Researcher: An aspartate in a target loop sits against two antibody arginines. The target is an HTH LytTR-type domain-containing protein from Spirosomataceae: MKTTPNFSKLHVPVKIGSRMKVFPNQILMLKADQNYTHVFLKNGSKILSSTTMGTIEKRLEGNDFFRVNRSTVINTRHIIKTGTKNLEIQTTKTDKPVLVKISRRRTKPFLAFTNLNN

The starting antibody Fv is: VH: QVQLVQSGAEVKETGESLNISCKVSGNISTAQRISWVRQMPGNGLEWMGRIFINYGKANYRPSFQGHVTISADKSTSTAYLQWRSLKASDTAMYYCARLVYILNKGGTLTITIDIWGQGTMVTVSS VL: EIVMTQSPLTLPVTPGAPASISCRSSQSLYYYRGIYGLDWYLQKPGQSPQLLIYLGSNRFSGVPDRFSGSGSGTDFTLKISRVEAEDVGVYYCMQNYYSFDFGQGTRLEIK

Here is the predicted structure of the unmutated complex.
Amino acid sequence: MKTTPNFSKLHVPVKIGSRMKVFPNQILMLKADQNYTHVFLKNGSKILSSTTMGTIEKRLEGNDFFRVNRSTVINTRHIIKTGTKNLEIQTTKTDKPVLVKISRRRTKPFLAFTNLNN
Amino acid sequence: QVQLVQSGAEVKETGESLNISCKVSGNISTAQRISWVRQMPGNGLEWMGRIFINYGKANYRPSFQGHVTISADKSTSTAYLQWRSLKASDTAMYYCARLVYILNKGGTLTITIDIWGQGTMVTVSS
Amino acid sequence: EIVMTQSPLTLPVTPGAPASISCRSSQSLYYYRGIYGLDWYLQKPGQSPQLLIYLGSNRFSGVPDRFSGSGSGTDFTLKISRVEAEDVGVYYCMQNYYSFDFGQGTRLEIK
Repeated sequence: MKTTPNFSKLHVPVKIGSRMKVFPNQILMLKADQNYTHVFLKNGSKILSSTTMGTIEKRLEGNDFFRVNRSTVINTRHIIKTGTKNLEIQTTKTDKPVLVKISRRRTKPFLAFTNLNN
Repeated sequence: QVQLVQSGAEVKETGESLNISCKVSGNISTAQRISWVRQMPGNGLEWMGRIFINYGKANYRPSFQGHVTISADKSTSTAYLQWRSLKASDTAMYYCARLVYILNKGGTLTITIDIWGQGTMVTVSS
Repeated sequence: EIVMTQSPLTLPVTPGAPASISCRSSQSLYYYRGIYGLDWYLQKPGQSPQLLIYLGSNRFSGVPDRFSGSGSGTDFTLKISRVEAEDVGVYYCMQNYYSFDFGQGTRLEIK
């Protein structure tokens, strides 16, 4: 088969490891683990990468990703609710949202990034 | 409040270059997401790509990758759509449009297009 | 990519009568708690598109209450309870959950 159906027609894949590329719209969030990064995908998979979160975050510039605290970068396209200090991120495998905490220093930048300043 | 003001209509020949602009006026936002949308004659709307003005990085629908360049000037809050070499099939109305996060009554967040520019008609003759 | 299919493509309506426009997506647009990631736009003659409905059923600021959106899964409907002359134009659905894919449009006409 000379053609393969894929979701890459909409976006360019981003390198998240030495041999792994993922489309940004499939990434739910990144979580730092020392010098490693847990890449959470919307399909429920989790990838452990030896690439640092800061490096992956840089590669995702121009996409809807925002660092909410020292250890967490979220895909703002997957936020379903906002609270004063928590974000709810829905995964495709469950109706239970994942709560992500915005640090105090990141709250004002988040409102600017999303233009939710009222 | 906020308006997207586009450059005027263009009449060009195949092979010529073109740069059309979309200026954000009203100075409301520090993080502007501008999309470009094509509307070919007699046809519907087609999202081409978008840019974060403050970052200067663009994302493209794959069918437009390599055929147009989306860029921005942060100091003037202006986005650009550029062709290096126009084709007759580029004849269309081009809209810029702002992507914004919005809350519904229940506090649920989504992204949408809330403001559109007036459009720039581009006519390319052979 | 999500294919968005609208029907009818042309909808002639008597002034004051109701109108109903359908939009079908190639996959579920489920978002959260019965909310779906689907928007509706109106492009009046000679004008830019304007947002009417977001998240399936939420009217954008300034949109008259005669416009309502409903639907679930892959099937969505925009209703106009009483069509007015100013409602003439082309209506587009758009999914915004994964990407930005528009339907082909429904032209509403006064007969």

Modeller: That aspartate is D64, salt-bridged to VH R33 and VH R50. Binder residues carry VH or VL, target residues have no prefix, and numbering is sequential along each chain. All structures and binding effects here are computed estimates that experiments would have to confirm. Each mutant is compared with the template, the best design so far.

Researcher: Is binding gained or reduced with VH R50K, VH I111R and VL Y32H?

Modeller: Reduced, in the prediction. VH K50 still pairs with D64, and VL H32 still meets I80. VH R111 reaches D64 too, but puts positive charge beside R77, where isoleucine packed. The pose shifts and VH L109 loses its backbone hydrogen bond with I80. Repulsion may contribute, though no substitution is isolated.

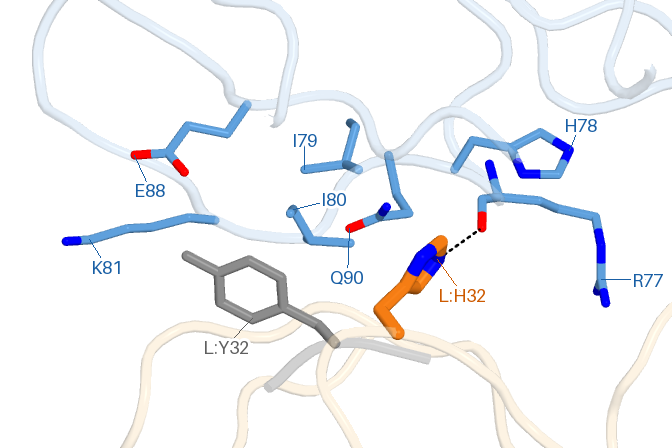
VL Y32H, with the old side chain gray and the new one orange, near target I80, E88 and Q90 in blue. In every panel, a dashed line is a polar contact in that particular model; the text counts only contacts that most of the models share.

Researcher: How's binding affected by VH G107E, VH L109P and VL Y98F?

Modeller: Very negatively, by prediction, and no reliable pose emerges. In the template, VH L109 lies against I79 and L116 and pairs its backbone with I80, while the other two residues only graze the target. Proline lacks an amide hydrogen and could disrupt that pairing.

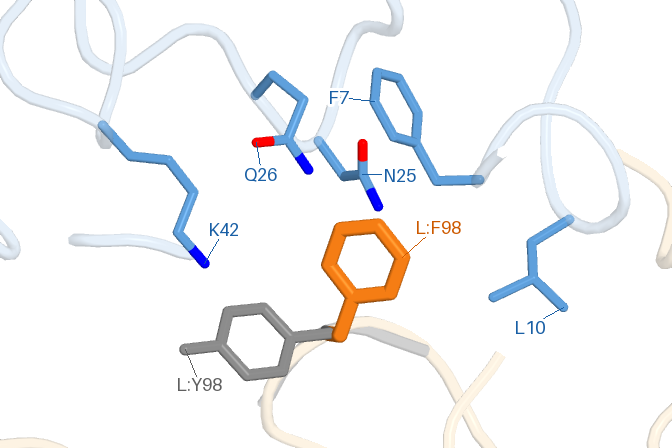
VL Y98F, overlaid on the template's pose, near N25, Q26 and K42.

Researcher: With VH R33I, VL N96R and VL Y98R, would the complex be more or less stable?

Modeller: Far less stable, as modelled, with no dependable pose. Isoleucine cannot reproduce VH R33's salt bridge to D64 or its hydrogen bond to the F113 backbone. The new arginines may also be repelled by K42 and R77.

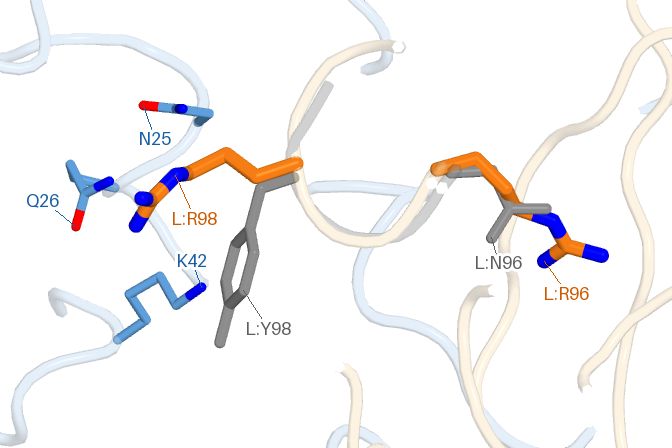
VL Y98R and VL N96R, overlaid on the template's pose, with N25, Q26 and K42.

Researcher: Does VL Y30F retain, exceed or fall short of the template's binding?

Modeller: It is predicted to fall short. The tyrosine only brushes Q90 and D95, and phenylalanine makes no lasting contact. However, VL Y31 loses its hold on I79 and I80, and VH L109 its backbone bond with I80, so the hydroxyl may help position nearby loops.

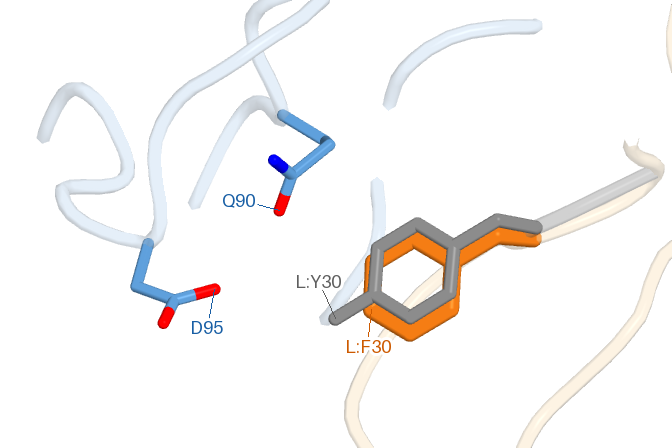
VL Y30F near Q90 and D95.

Researcher: Does VH L109M impair binding?

Modeller: No, it improves predicted binding, and this mutant becomes the template. Methionine keeps leucine's contacts with I79, L116 and the I80 backbone, while VH Y101 gains packing against R77. A flexible, unbranched side chain may fit this hydrophobic patch better.

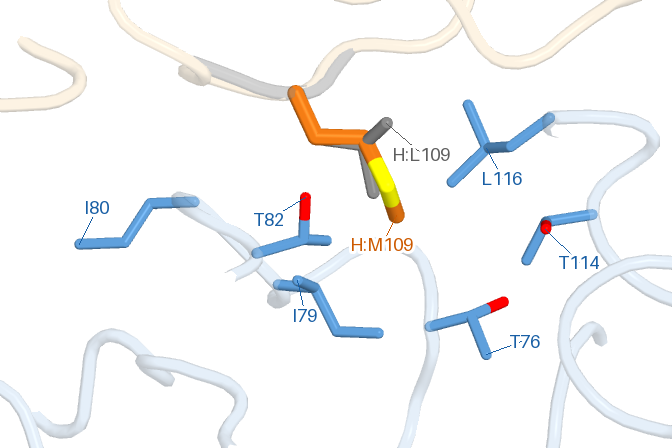
VH L109M beside I79, I80 and L116.

Researcher: Is binding gained or reduced with VH I28V, VH A31Y, VH K57H and VL Y31Q?

Modeller: Gained, as computed, and all four carry forward. VH Y31 covers A112 and F113 and bonds to N115 through its backbone, where alanine had no stable contact. VH H57 keeps lysine's G62 contact, adding E61 and a hydrogen bond to the G62 backbone. VL Q31 trades I79 and I80 for Q90, and VH V28 stays off the target. The pose also shifts, so credit cannot be divided.

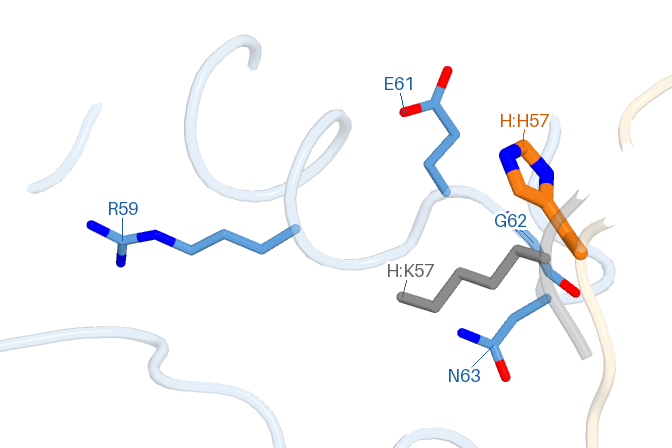
VH K57H near E61, G62 and N63.

Researcher: How's binding affected by VH V28I, VH M109F, VL Y97E and VL Y98D?

Modeller: It isn't, really, in the prediction, so the template stands. VH F109 spreads further than methionine, reaching F110, T114 and L116. But VL E97 gives up tyrosine's packing against K42 and H78, and VL D98 keeps N25 while losing a backbone bond to R77. Gains and losses may cancel.

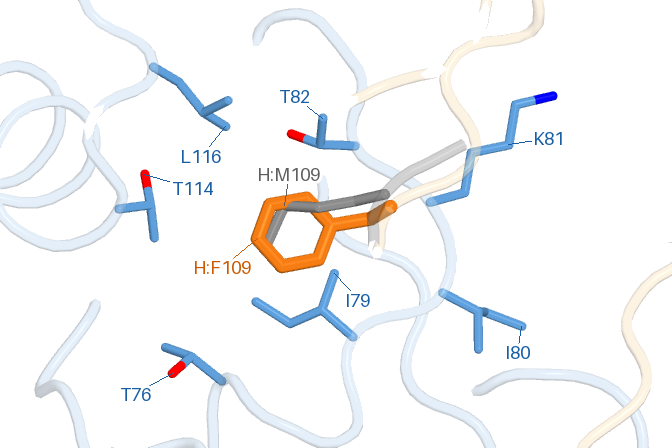
VH M109F among I79, I80, T82, T114 and L116.

Researcher: If VH V100T, VH T108F and VL Y98D went in, would the complex be more or less stable?

Modeller: More stable, by prediction, making this the template. VH F108 packs against K81, which threonine hardly reached, and VH T100 now skims T114 and N115. VL D98 exchanges tyrosine's N25 and R77 contacts for a salt bridge with K42, while VL S99 picks up a backbone bond to R77. Both packing and charge pairing could help.

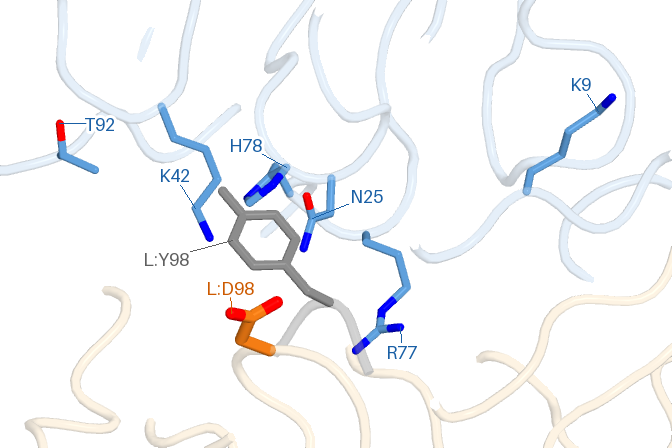
VL Y98D near N25, K42 and R77.

Researcher: Does VH G106E retain, exceed or fall short of the template's binding?

Modeller: It retains it, as modelled, and is not adopted. Glycine and glutamate alike only graze K81, with no salt bridge forming.

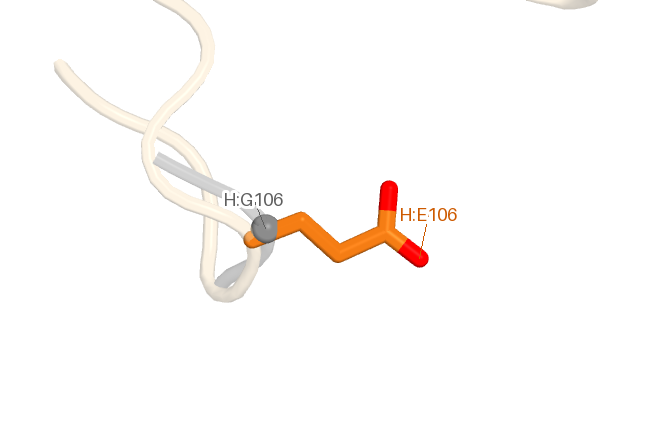
VH G106E, with no target residue close enough to draw.

Researcher: Do VH N54E, VH H57K, VH T100V and VH M109R impair binding?

Modeller: Yes, predicted binding is severely impaired. VH R109 keeps I79 and I80 and bonds to the T76 backbone, but brings charge into a hydrophobic patch. That may disturb VH Y101, which loses its D64 hydrogen bond and T76 packing. VH K57 also loses E61, while VH V100 meets N117 and VH E54 stays clear.

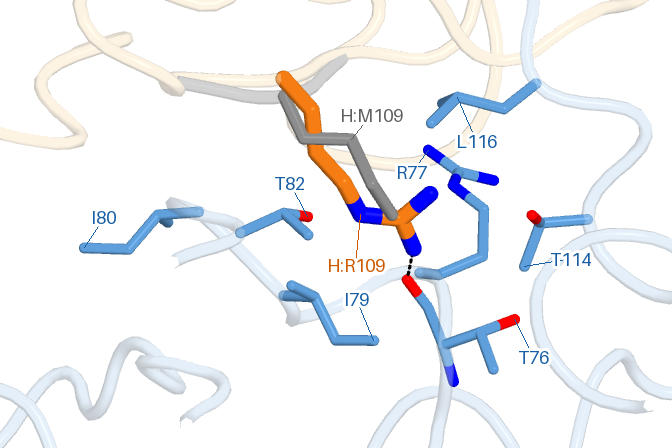
VH M109R near T76, I79 and I80.

Researcher: Is binding gained or reduced with VH H57K, VH G106E and VH M109F?

Modeller: Reduced, as computed. VH F109 again adds contacts and VH E106 remains peripheral, but lysine only skims E61 and G62, where VH H57 packed. Losing histidine is a plausible cause, though phenylalanine's bulk cannot be excluded.

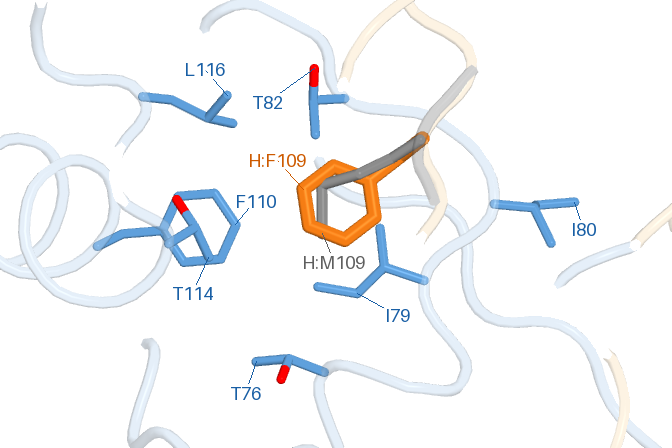
VH M109F among I79, F110, T114 and L116.

Researcher: How's binding affected by VH R50A, VH L99F and VH L103S?

Modeller: Very negatively, in the prediction, and the pose is too uncertain to read. Alanine cannot make VH R50's hydrogen bond to the G62 backbone, and serine is probably too small and polar to replace VH L103 against T82 and L116. VH L99 scarcely meets N115, so its role is unclear.

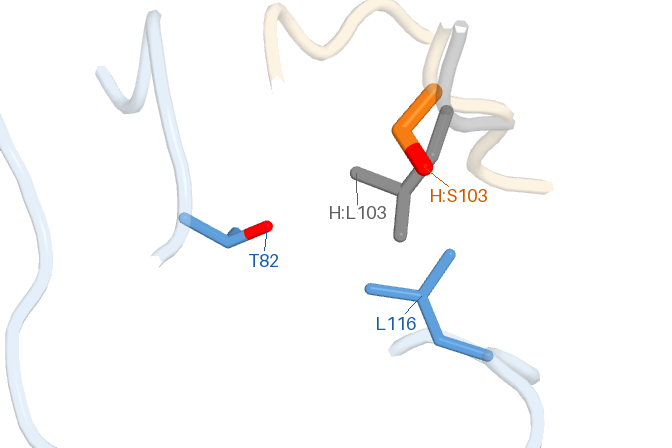
VH L103S with T82 and L116.

Researcher: With VH Y31A, VH H57K, VL Q31Y and VL D98Y, would the complex be more or less stable?

Modeller: Much less stable, as modelled. VH A31 keeps F113 and N115 but loses A112, and VH K57 gives up packing against E61 and G62. VL Y98 swaps the K42 salt bridge for N25, VL Y31 keeps I80, and VL S99 and VL F100 release R77. Several losses probably add up.

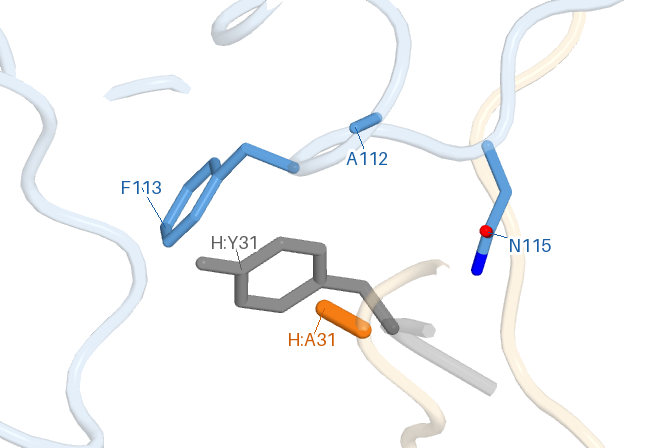
VH Y31A beside A112, F113 and N115.

Researcher: Does VH T112V retain, exceed or fall short of the template's binding?

Modeller: It is expected to retain it, and the template stays. Neither side chain makes lasting contact with the target.

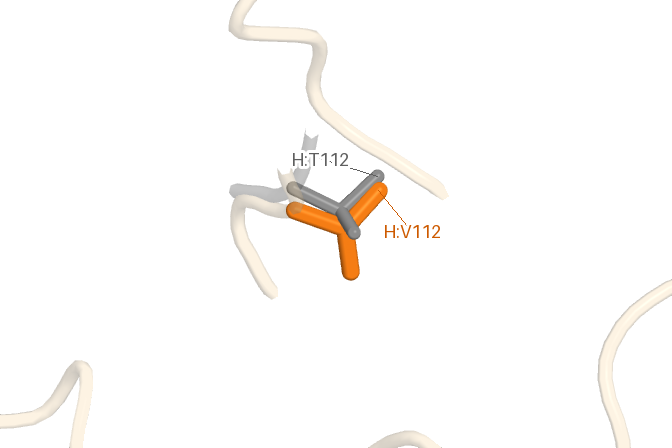
VH T112V, with no target residue in drawing range.

Researcher: Does VH Y101L impair binding?

Modeller: Yes, predicted binding drops sharply, leaving no trustworthy pose. The tyrosine hydrogen-bonds to D64 and T76 while resting against T76, T114 and L116. Leucine has neither hydroxyl nor ring, so hydrophobicity alone seems insufficient.

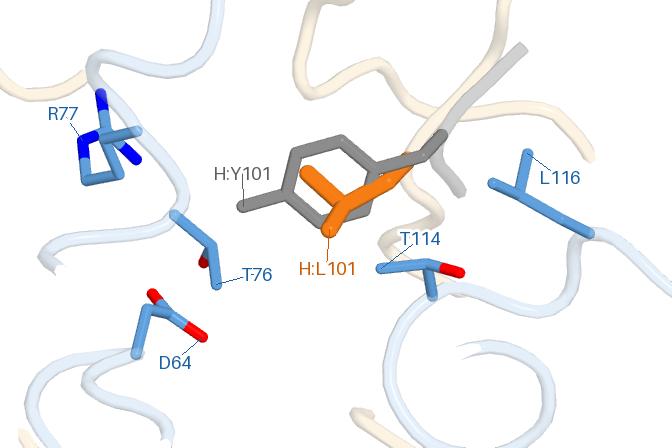
VH Y101L with D64, T76, T114 and L116.

Researcher: Is binding gained or reduced with VL Y97L?

Modeller: Neither; it's about unchanged in the prediction, and the template holds. Both side chains only brush R77, with leucine also grazing H78. VL D98 loses its K42 salt bridge, which suggests that pairing is dispensable.

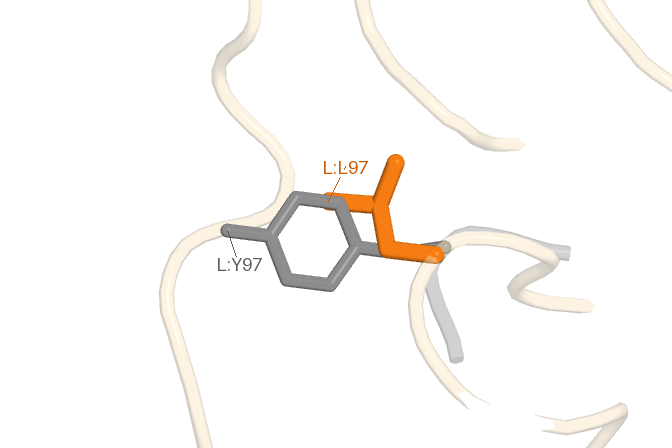
VL Y97L, with no target residue near enough to show.

Researcher: How's binding affected by VH Y31V?

Modeller: Negatively, as computed. Valine loses tyrosine's contacts with A112, F113 and N115, and VH S29 loses its bond to N115. New hydrogen bonds from VH T30 and VH Q32 apparently fail to make up for the ring.

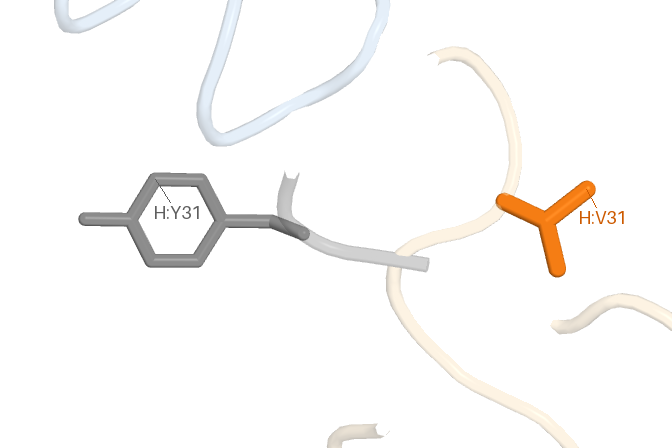
VH Y31V, with the template overlaid on the new pose and no target residue close enough to draw.

Researcher: Which design is best overall?

Modeller: The one carrying I28V, A31Y, K57H, V100T, T108F and L109M in VH, with Y31Q and Y98D in VL. It is predicted to bind far better than the start, in a confidently modelled pose: VH: QVQLVQSGAEVKETGESLNISCKVSGNVSTYQRISWVRQMPGNGLEWMGRIFINYGHANYRPSFQGHVTISADKSTSTAYLQWRSLKASDTAMYYCARLTYILNKGGFMTITIDIWGQGTMVTVSS VL: EIVMTQSPLTLPVTPGAPASISCRSSQSLYQYRGIYGLDWYLQKPGQSPQLLIYLGSNRFSGVPDRFSGSGSGTDFTLKISRVEAEDVGVYYCMQNYDSFDFGQGTRLEIK

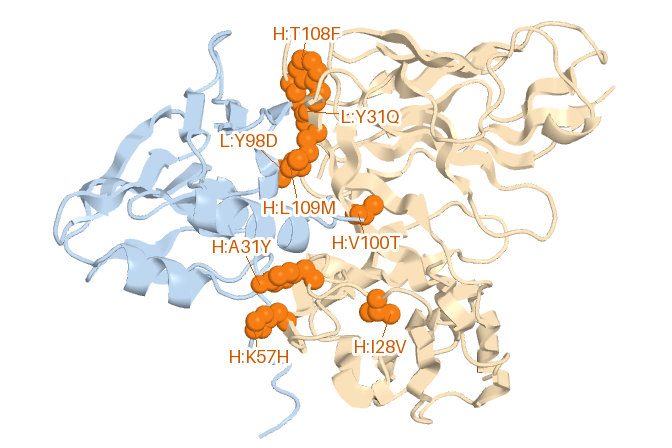
The final complex, with the target pale blue, the binder pale orange and side chains differing from the start as orange spheres.

Researcher: What does this target want from a binder?

Modeller: The predictions favor tyrosine at VH 101, linking D64 and T76 to the surface around L116, an aromatic ring at VH 31 over A112 and F113, and methionine at VH 109 against I79, its backbone paired with I80. Single substitutions support all three.

Combined substitutions suggest, less firmly, keeping VH R33 for D64, VH R50 and VH H57 for the G62 loop, VH L103 for L116, VH F108 for K81 and VL D98 near K42. The predictions argue against proline or arginine at VH 109, added positive charge near R77, and removing the hydroxyl of VL Y30. Extra contacts alone, as with VH F109, do not ensure better predicted binding.